# A nanobody against a Synergistales OB-fold protein

The starting design was a 118-residue nanobody modelled against the strands and adjoining loops of an OB-fold nucleic acid binding domain-containing protein from Synergistales.

Target sequence: MNVLENAVAVAGRLHLVHGETIGENRMGRYFRFSVRQDTPWKDGSTRHDFLLARAYRPEVQNLLRELKEGTSIRVSGEIRSSVGSGEMYILADEVDILV

Starting nanobody: EVQLVESGGGLVQPGGSLRLSCAASDYISRFSALGWYRQAPGKGREFVAAIFSDDDTDYADSVKGRFTISRDNSKNTVYLQMNSLRAEDTAVYYCAAFNAWSGGKTYWGQGTQVTVSS

The predicted pose of the binder on its target:
Amino acid sequence: MNVLENAVAVAGRLHLVHGETIGENRMGRYFRFSVRQDTPWKDGSTRHDFLLARAYRPEVQNLLRELKEGTSIRVSGEIRSSVGSGEMYILADEVDILV
Amino acid sequence: EVQLVESGGGLVQPGGSLRLSCAASDYISRFSALGWYRQAPGKGREFVAAIFSDDDTDYADSVKGRFTISRDNSKNTVYLQMNSLRAEDTAVYYCAAFNAWSGGKTYWGQGTQVTVSS
Repeated sequence: MNVLENAVAVAGRLHLVHGETIGENRMGRYFRFSVRQDTPWKDGSTRHDFLLARAYRPEVQNLLRELKEGTSIRVSGEIRSSVGSGEMYILADEVDILV
Repeated sequence: EVQLVESGGGLVQPGGSLRLSCAASDYISRFSALGWYRQAPGKGREFVAAIFSDDDTDYADSVKGRFTISRDNSKNTVYLQMNSLRAEDTAVYYCAAFNAWSGGKTYWGQGTQVTVSS
């Protein structure tokens, strides 16, 4: 067995799912959100990415519930996939507000 | 299932103005981003403008300072104010709505023709 490495940190603007922020599965209730990154591209255009994320830790969910759309945040955690859909998402361990 | 209907296109002289509207069949506040694209004959569809759920905006370099995207959530309508129109702005303009959570699904309108000619 080789060393398993799975760590990610992204920063961007909080994007909240209208009416679809709470999900539940065998691991419990989670808060669904995304991080929007606007990246200048070398051809002068801007790339817009919505990096999907979930938070299961209660303290992280409580923080996210009080944040407004577009708040600058940094999310750290790991990349996971949903077994049913195969959808990739960041499993958020920490969310920090950026100023 | 989401329908987008553009209107406001037409024939206009160089230097003129047009305002495009895009009426949505669902609350536009539900989308991650709303935008306008355009396609001239024989060319690919190109980005024009976008407005995000936090009202931040983005524009193609070729339209910055001349075009303004906006929205009115109460009317479920997205607008594109086009000023100082040029011949190279001639295209079919498409409204688009993007939903990040449905596998990144984009809904498209049928398009409205804008022709800039003297």

All structures, and all judgments about binding, were computed rather than measured. Numbering is sequential along each chain, not by an antibody scheme.

The nanobody used all three binding loops. CDR1 lay against target H15 and H18. CDR2 set F52 against target R36, H48 and F50, and paired D54 and D56 with target R13 and R36. CDR3 covered target F50 and laid W101 across a neighbouring patch. Each trial mutated the incumbent, the best design so far, which changed only when a variant surpassed it.

## Trial 1

The mutations were S to V at position 32 and D to Y at position 54. S32 had hydrogen-bonded to target H15, and D54 had formed salt bridges with target R13 and R36. Modelled with the target, the variant seemed a far weaker binder. It had no reliable pose, but neither new side chain could reproduce those interactions, a likely cost.

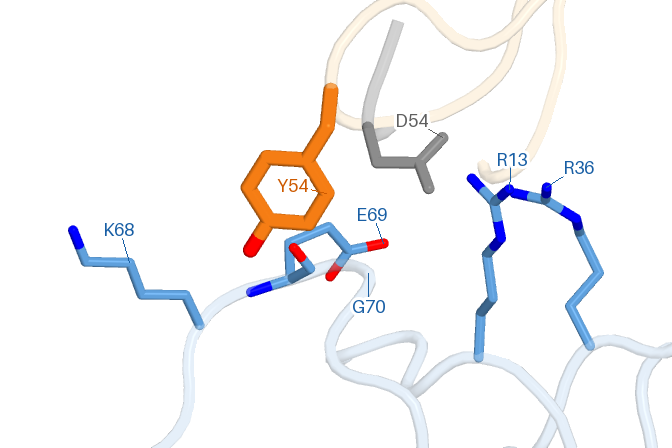
D to Y at position 54, overlaid on the earlier pose, with the old side chain gray, the new orange, and target residues including R13 and R36 blue. Each close-up shows one of several predicted models, with close polar atoms joined by dashes; only those that persist from model to model count as bonds in the text.

## Trial 2

CDR3 received F to I at position 98 and W to I at position 101. F98 had touched target F50, while W101 had spanned target H15, V17, R32, F33, S34 and L52. The pair merited a look because it was predicted to impair binding. The pose was uncertain; isoleucines probably covered less surface than the rings.

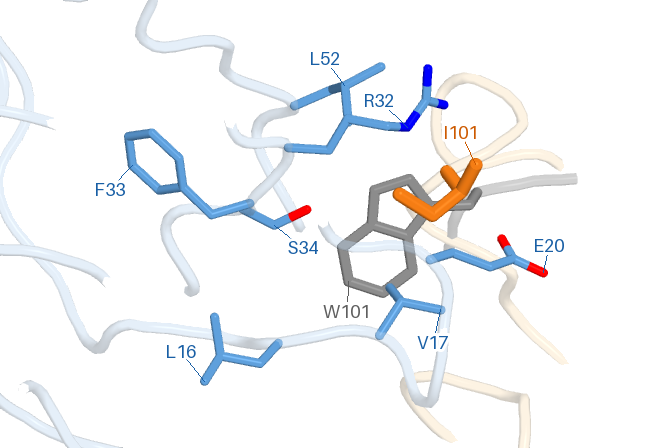
W to I at position 101, near target V17, R32 and L52.

## Trial 3

CDR1 received F to I at position 31 and A to V at position 33. F31 had grazed target H15, and A33 had lacked a steady partner. The computed consequence for complex formation was a loss. No dependable pose emerged, and the sparse original contacts did not explain the result.

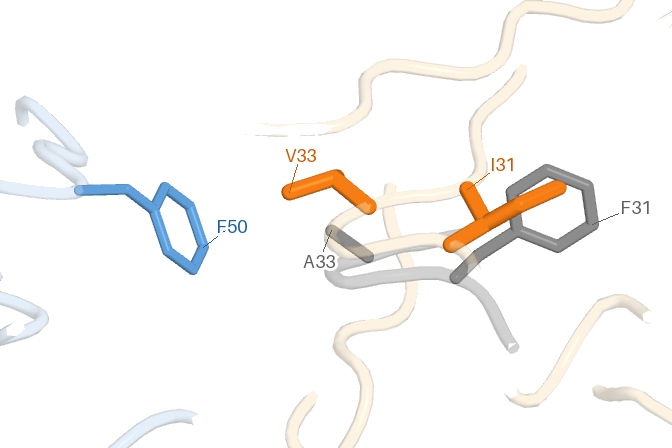
A to V at position 33 and F to I at position 31, with target F50.

## Trial 4

This trial combined D to N at position 54, F to L at position 98, A to Y at position 100 and W to D at position 101. D54 had paired with the target arginines, F98 and A100 had met target F50, and W101 had covered its patch. The modelled variant appeared to bind far more weakly. Its placement was unresolved, but neutralising D54 and bringing charge onto a partly nonpolar patch were plausible penalties.

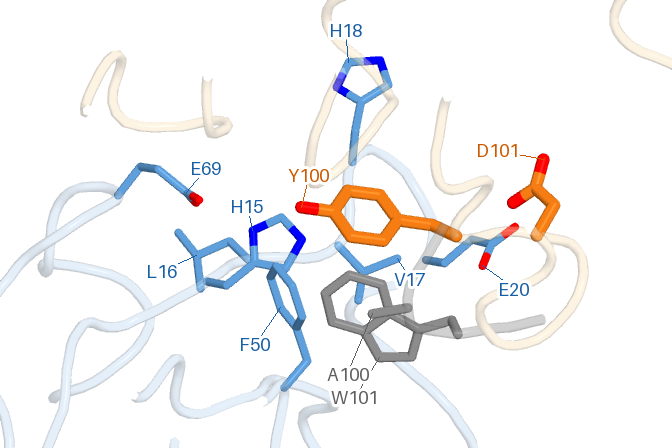
W to D at position 101 and A to Y at position 100, overlaid on the earlier pose near target H15, V17 and F50.

## Trial 5

The mutations were F to Y at position 98 and A to V at position 100, where both residues had rested on target F50. They deserved attention because they improved predicted binding, and the variant became the incumbent. Y98 kept its contact, and V100 reached target L52 as well as F50. Fuller hydrophobic packing may have outweighed the loss of binder D56's salt bridge to target R13.

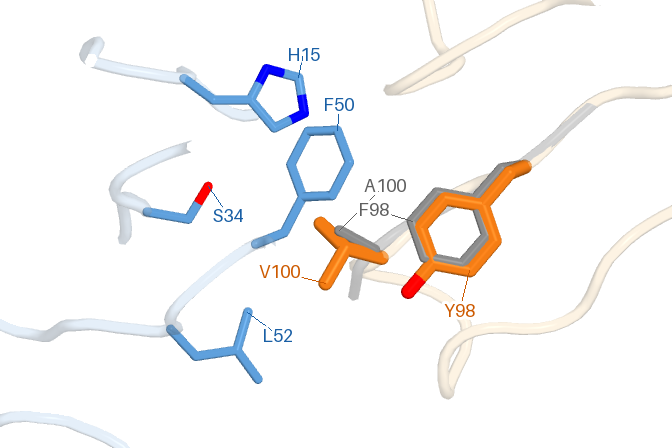
A to V at position 100 and F to Y at position 98, with target F50 and L52.

## Trial 6

R to T at position 30 accompanied S to D at position 32, S to L at position 53 and V to W at position 100. R30 had hydrogen-bonded to target H18, both serines to target H15, and S53 also to target E69; V100 had touched target F50 and L52. The predicted effect on association was a large loss. No pose was secure, though lost hydrogen bonds or crowding could have contributed.

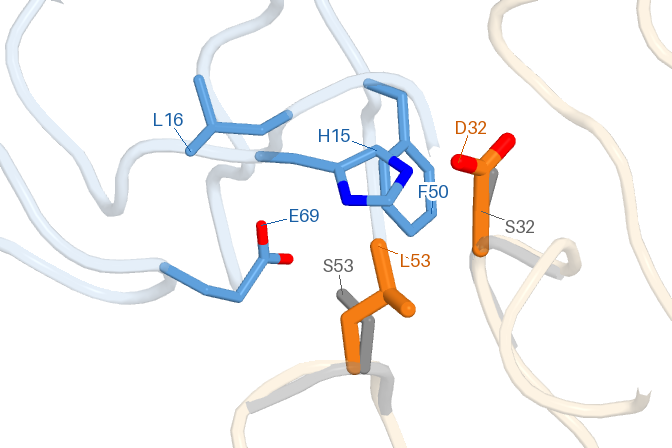
S to D at position 32 and S to L at position 53, overlaid on the earlier pose near target H15 and E69.

## Trial 7

S to K at position 32 came with D to Q at position 58. The old residues had hydrogen-bonded to target H15 and H48, respectively. In the model, the variant looked a much weaker binder. Its contacts were uncertain; the longer side chains perhaps fitted poorly where short ones had sufficed.

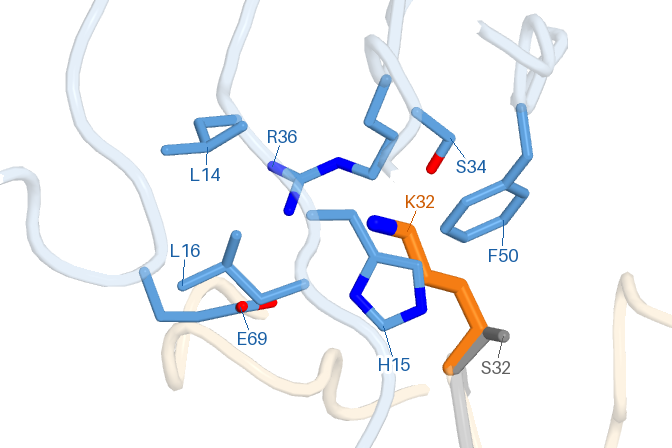
S to K at position 32, overlaid on the earlier pose near target H15, R36 and F50.

## Trial 8

CDR2 received F to Q at position 52 and D to H at position 58. F52 had lain against target R36, H48 and F50, and D58 against target H48. The pair was notable for sharply impairing predicted binding. The variant could not be placed reliably, and lost aromatic packing was one likely cause.

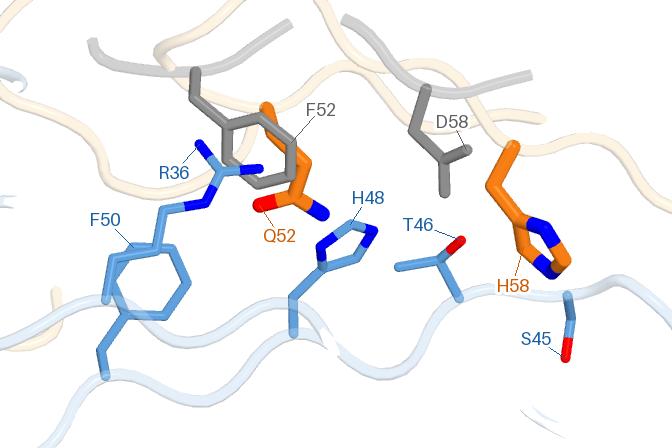
F to Q at position 52 and D to H at position 58, with target R36, H48 and F50.

## Trial 9

The mutations were F to D at position 31 and S to R at position 53. F31 had brushed target H15, while S53 had hydrogen-bonded to target H15 and E69. For complex formation, the computed result was a large loss. The pose was unsettled. Removing the ring may have disturbed CDR1, or arginine's broad tip may have fitted badly.

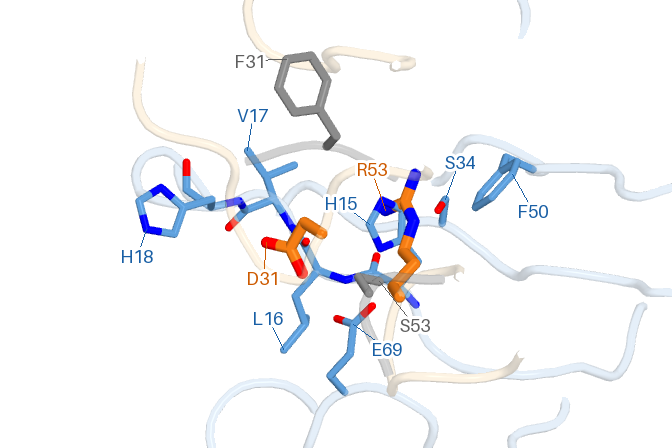
S to R at position 53 and F to D at position 31, overlaid on the earlier pose near target H15 and E69.

## Trial 10

This trial joined S to N at position 29, F to W at position 31, D to I at position 58 and G to S at position 103. S29 and F31 had skimmed target H18 and H15, respectively, D58 had bonded to target H48, and G103 had made no lasting contact. The modelled variant seemed a far poorer binder. It lacked a trustworthy pose, but isoleucine's inability to keep D58's hydrogen bond offered one explanation.

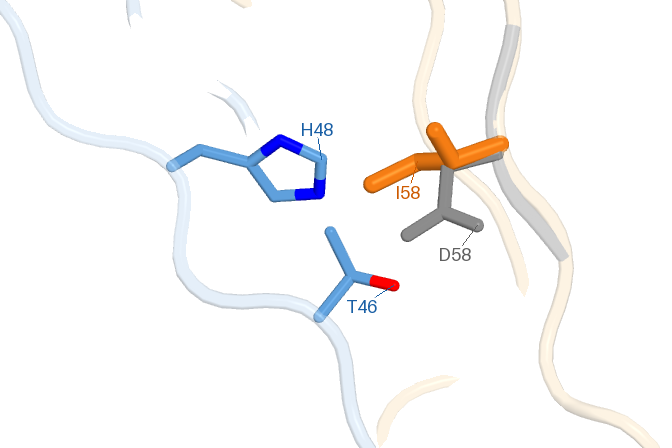
D to I at position 58, overlaid on the earlier pose near target T46 and H48.

## Trial 11

The mutations were D to E at positions 54 and 56. Both aspartates had paired with target R36, and D54 had also rested on target E69 and G70. This conservative change was instructive because it weakened predicted binding. E56 bridged to target R13 and R36, still near the like-charged target D38, but E54 merely grazed target E69, and binder S53 lost its bond to target H15. Side-chain length apparently mattered as well as charge.

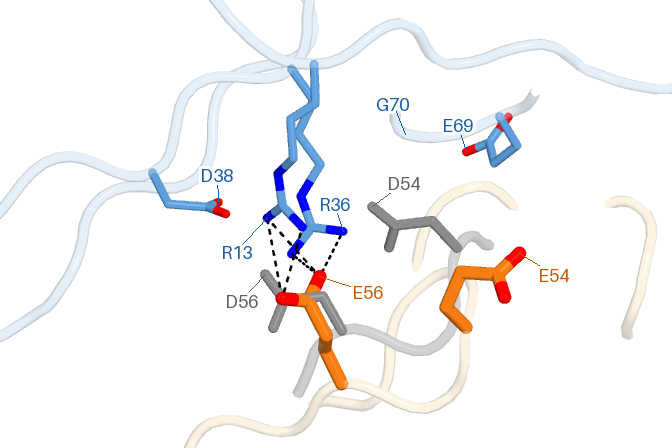
D to E at positions 54 and 56, with target R13, R36, D38 and E69.

## Trial 12

R to Y at position 30 accompanied Y to R at position 98. R30 had hydrogen-bonded to target H18, and Y98 had leaned on target F50. The expected consequence for binding was a large loss. No clear pose resulted; arginine may have been a poor substitute for a ring beside target F50.

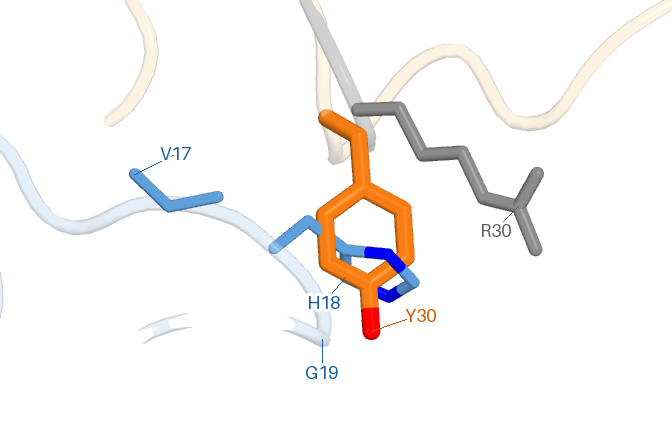
R to Y at position 30, overlaid on the earlier pose near target H18.

## Trial 13

The mutations were S to E at position 29 and S to K at position 53. S29 had scarcely reached target H18, while S53 had hydrogen-bonded to target H15 and E69. Modelled in the complex, the variant seemed a stronger binder and became the incumbent. E29 settled against target H18. K53 lay along target H15 and E69 and hydrogen-bonded to the backbone of target L16. Lysine's slender reach may have suited this site better than leucine or arginine, although each was tried with different companions.

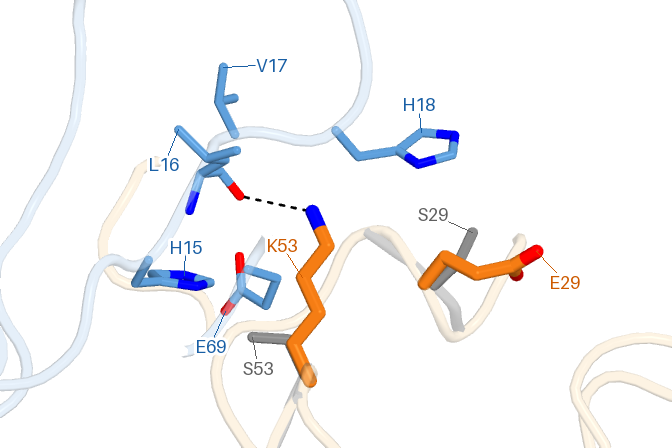
S to K at position 53 and S to E at position 29, with target H15, L16, H18 and E69.

## Trial 14

D to P at position 56 came with D to Y at position 58. D56 had paired with target R36, and D58 had bonded to target H48. The combination was of interest because it greatly impaired computed binding. Its geometry was uncertain, but losing both carboxylates probably cost those interactions.

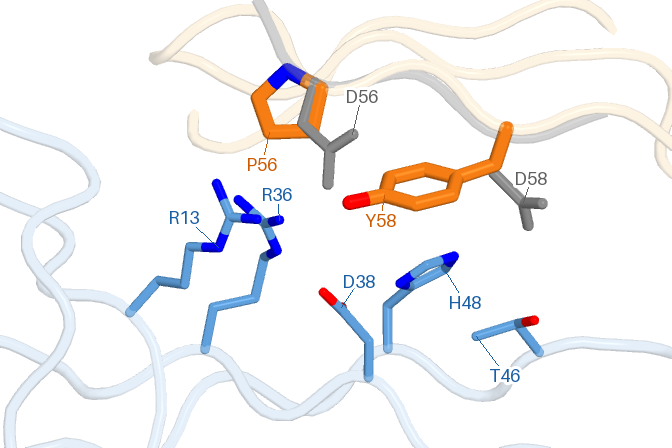
D to Y at position 58 and D to P at position 56, overlaid on the earlier pose near target R36 and H48.

## Trial 15

F to K at position 52 accompanied D to P at position 56. Both old residues had engaged target R36, and F52 also target H48 and F50. The predicted outcome for the complex was a large loss. No convincing pose emerged. Lysine may have repelled target R36, and proline may have distorted CDR2.

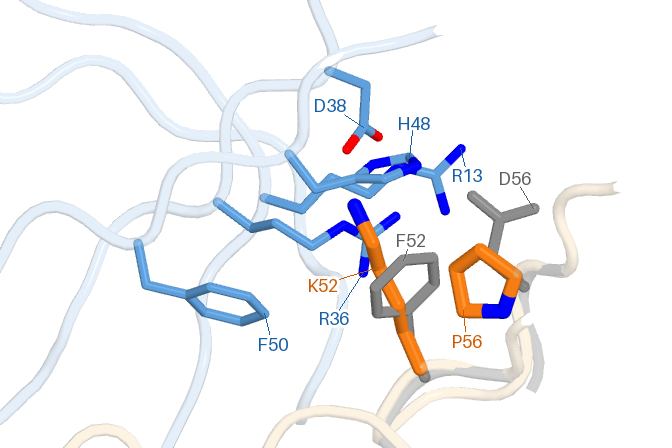
F to K at position 52 and D to P at position 56, overlaid on the earlier pose near target R36, H48 and F50.

## Trial 16

The mutations were R to T at position 30 and W to F at position 101. R30 had touched target H18; W101 had hydrogen-bonded to target H15 and covered its patch, by then including target L16. The modelled variant appeared to bind more strongly and became the incumbent. T30 still met target H18. F101 covered the same patch, losing the bond to target H15 but gaining a backbone hydrogen bond to target R32. The smaller ring perhaps seated the loop better.

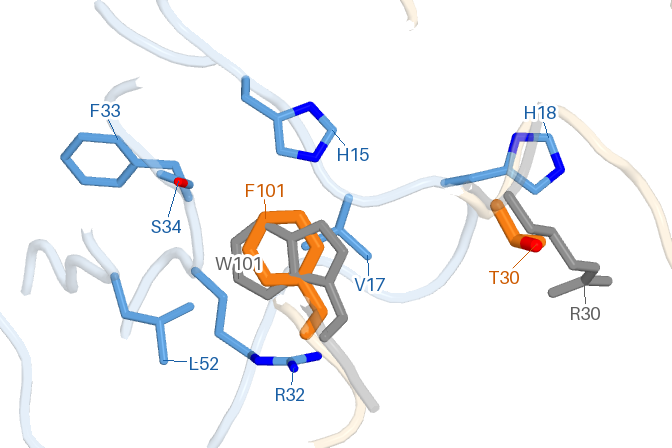
W to F at position 101 and R to T at position 30, with target H15, H18 and R32.

## Trial 17

This trial combined Y to F at position 27, F to D at position 52, D to L at position 58 and F to I at position 101. Y27 had grazed target H18, F52 and D58 had shared target H48, and F101 had covered the patch around target V17. The set was noteworthy for severely impairing predicted binding. The pose was indeterminate; removing interface rings and a hydrogen bond together was probably costly.

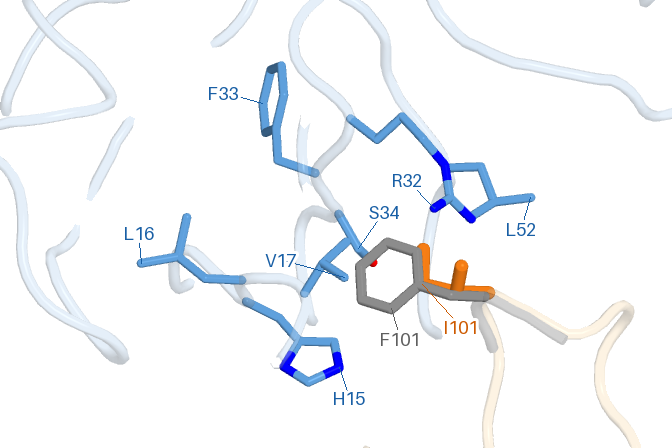
F to I at position 101, overlaid on the earlier pose near target V17, R32 and L52.

## Trial 18

The mutations were Y to T at position 27, T to R at position 30, D to S at position 55 and N to D at position 99. Y27 had brushed target H18, T30 had rested on it, and the others had lacked steady partners. The computed consequence for complex formation was a gain, making this variant the incumbent. T27 and the restored R30 touched target H18 much as their predecessors had, and S55 and D99 found no steady partners, so the contacts left the gain unexplained.

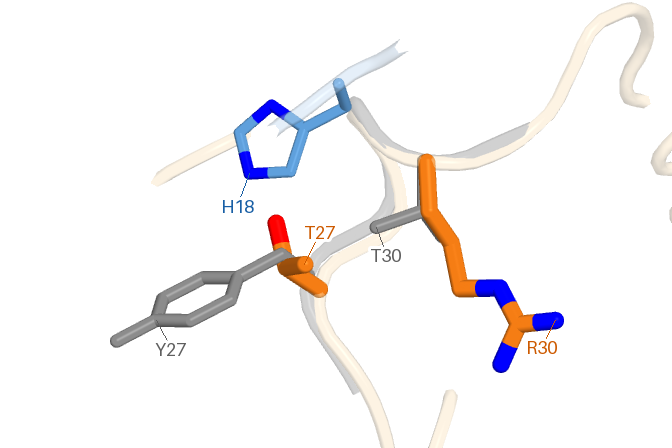
T to R at position 30 and Y to T at position 27, with target H18.

## What the predictions favoured

The trial 18 variant was the best overall, with a confidently modelled interface and far better predicted binding than the start. Its acquired residues were T27, E29, K53, S55, Y98, D99, V100 and F101.

Final nanobody: EVQLVESGGGLVQPGGSLRLSCAASDTIERFSALGWYRQAPGKGREFVAAIFKDSDTDYADSVKGRFTISRDNSKNTVYLQMNSLRAEDTAVYYCAAYDVFSGGKTYWGQGTQVTVSS

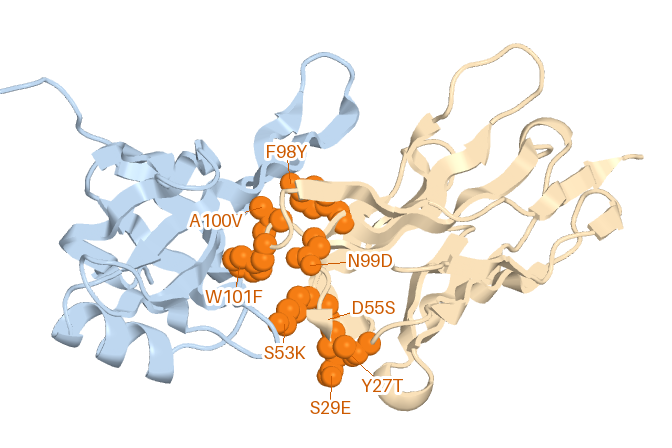
The final complex, with the target pale blue, the binder pale orange and side chains differing from the start as orange spheres.

Because mutations always came in groups, individual preferences remained inferences. The predictions favoured an aromatic and hydrophobic core on the binder: F52 against target R36, H48 and F50, Y98 and V100 on target F50, and a ring at position 101, phenylalanine in the best design, over the patch around target V17 and L52.

Around that core, they favoured short polar side chains: S32 for target H15, D54 and D56 for the target arginines, and D58 for target H48. Longer ones suited position 53, where lysine reached the target backbone, and position 29, where glutamate met target H18. Position 30 accepted arginine or threonine. The predictions disfavoured variants that removed the rings at positions 52, 98 or 101, enlarged S32, or replaced the contacting aspartates, even when glutamates at positions 54 and 56 preserved the charge.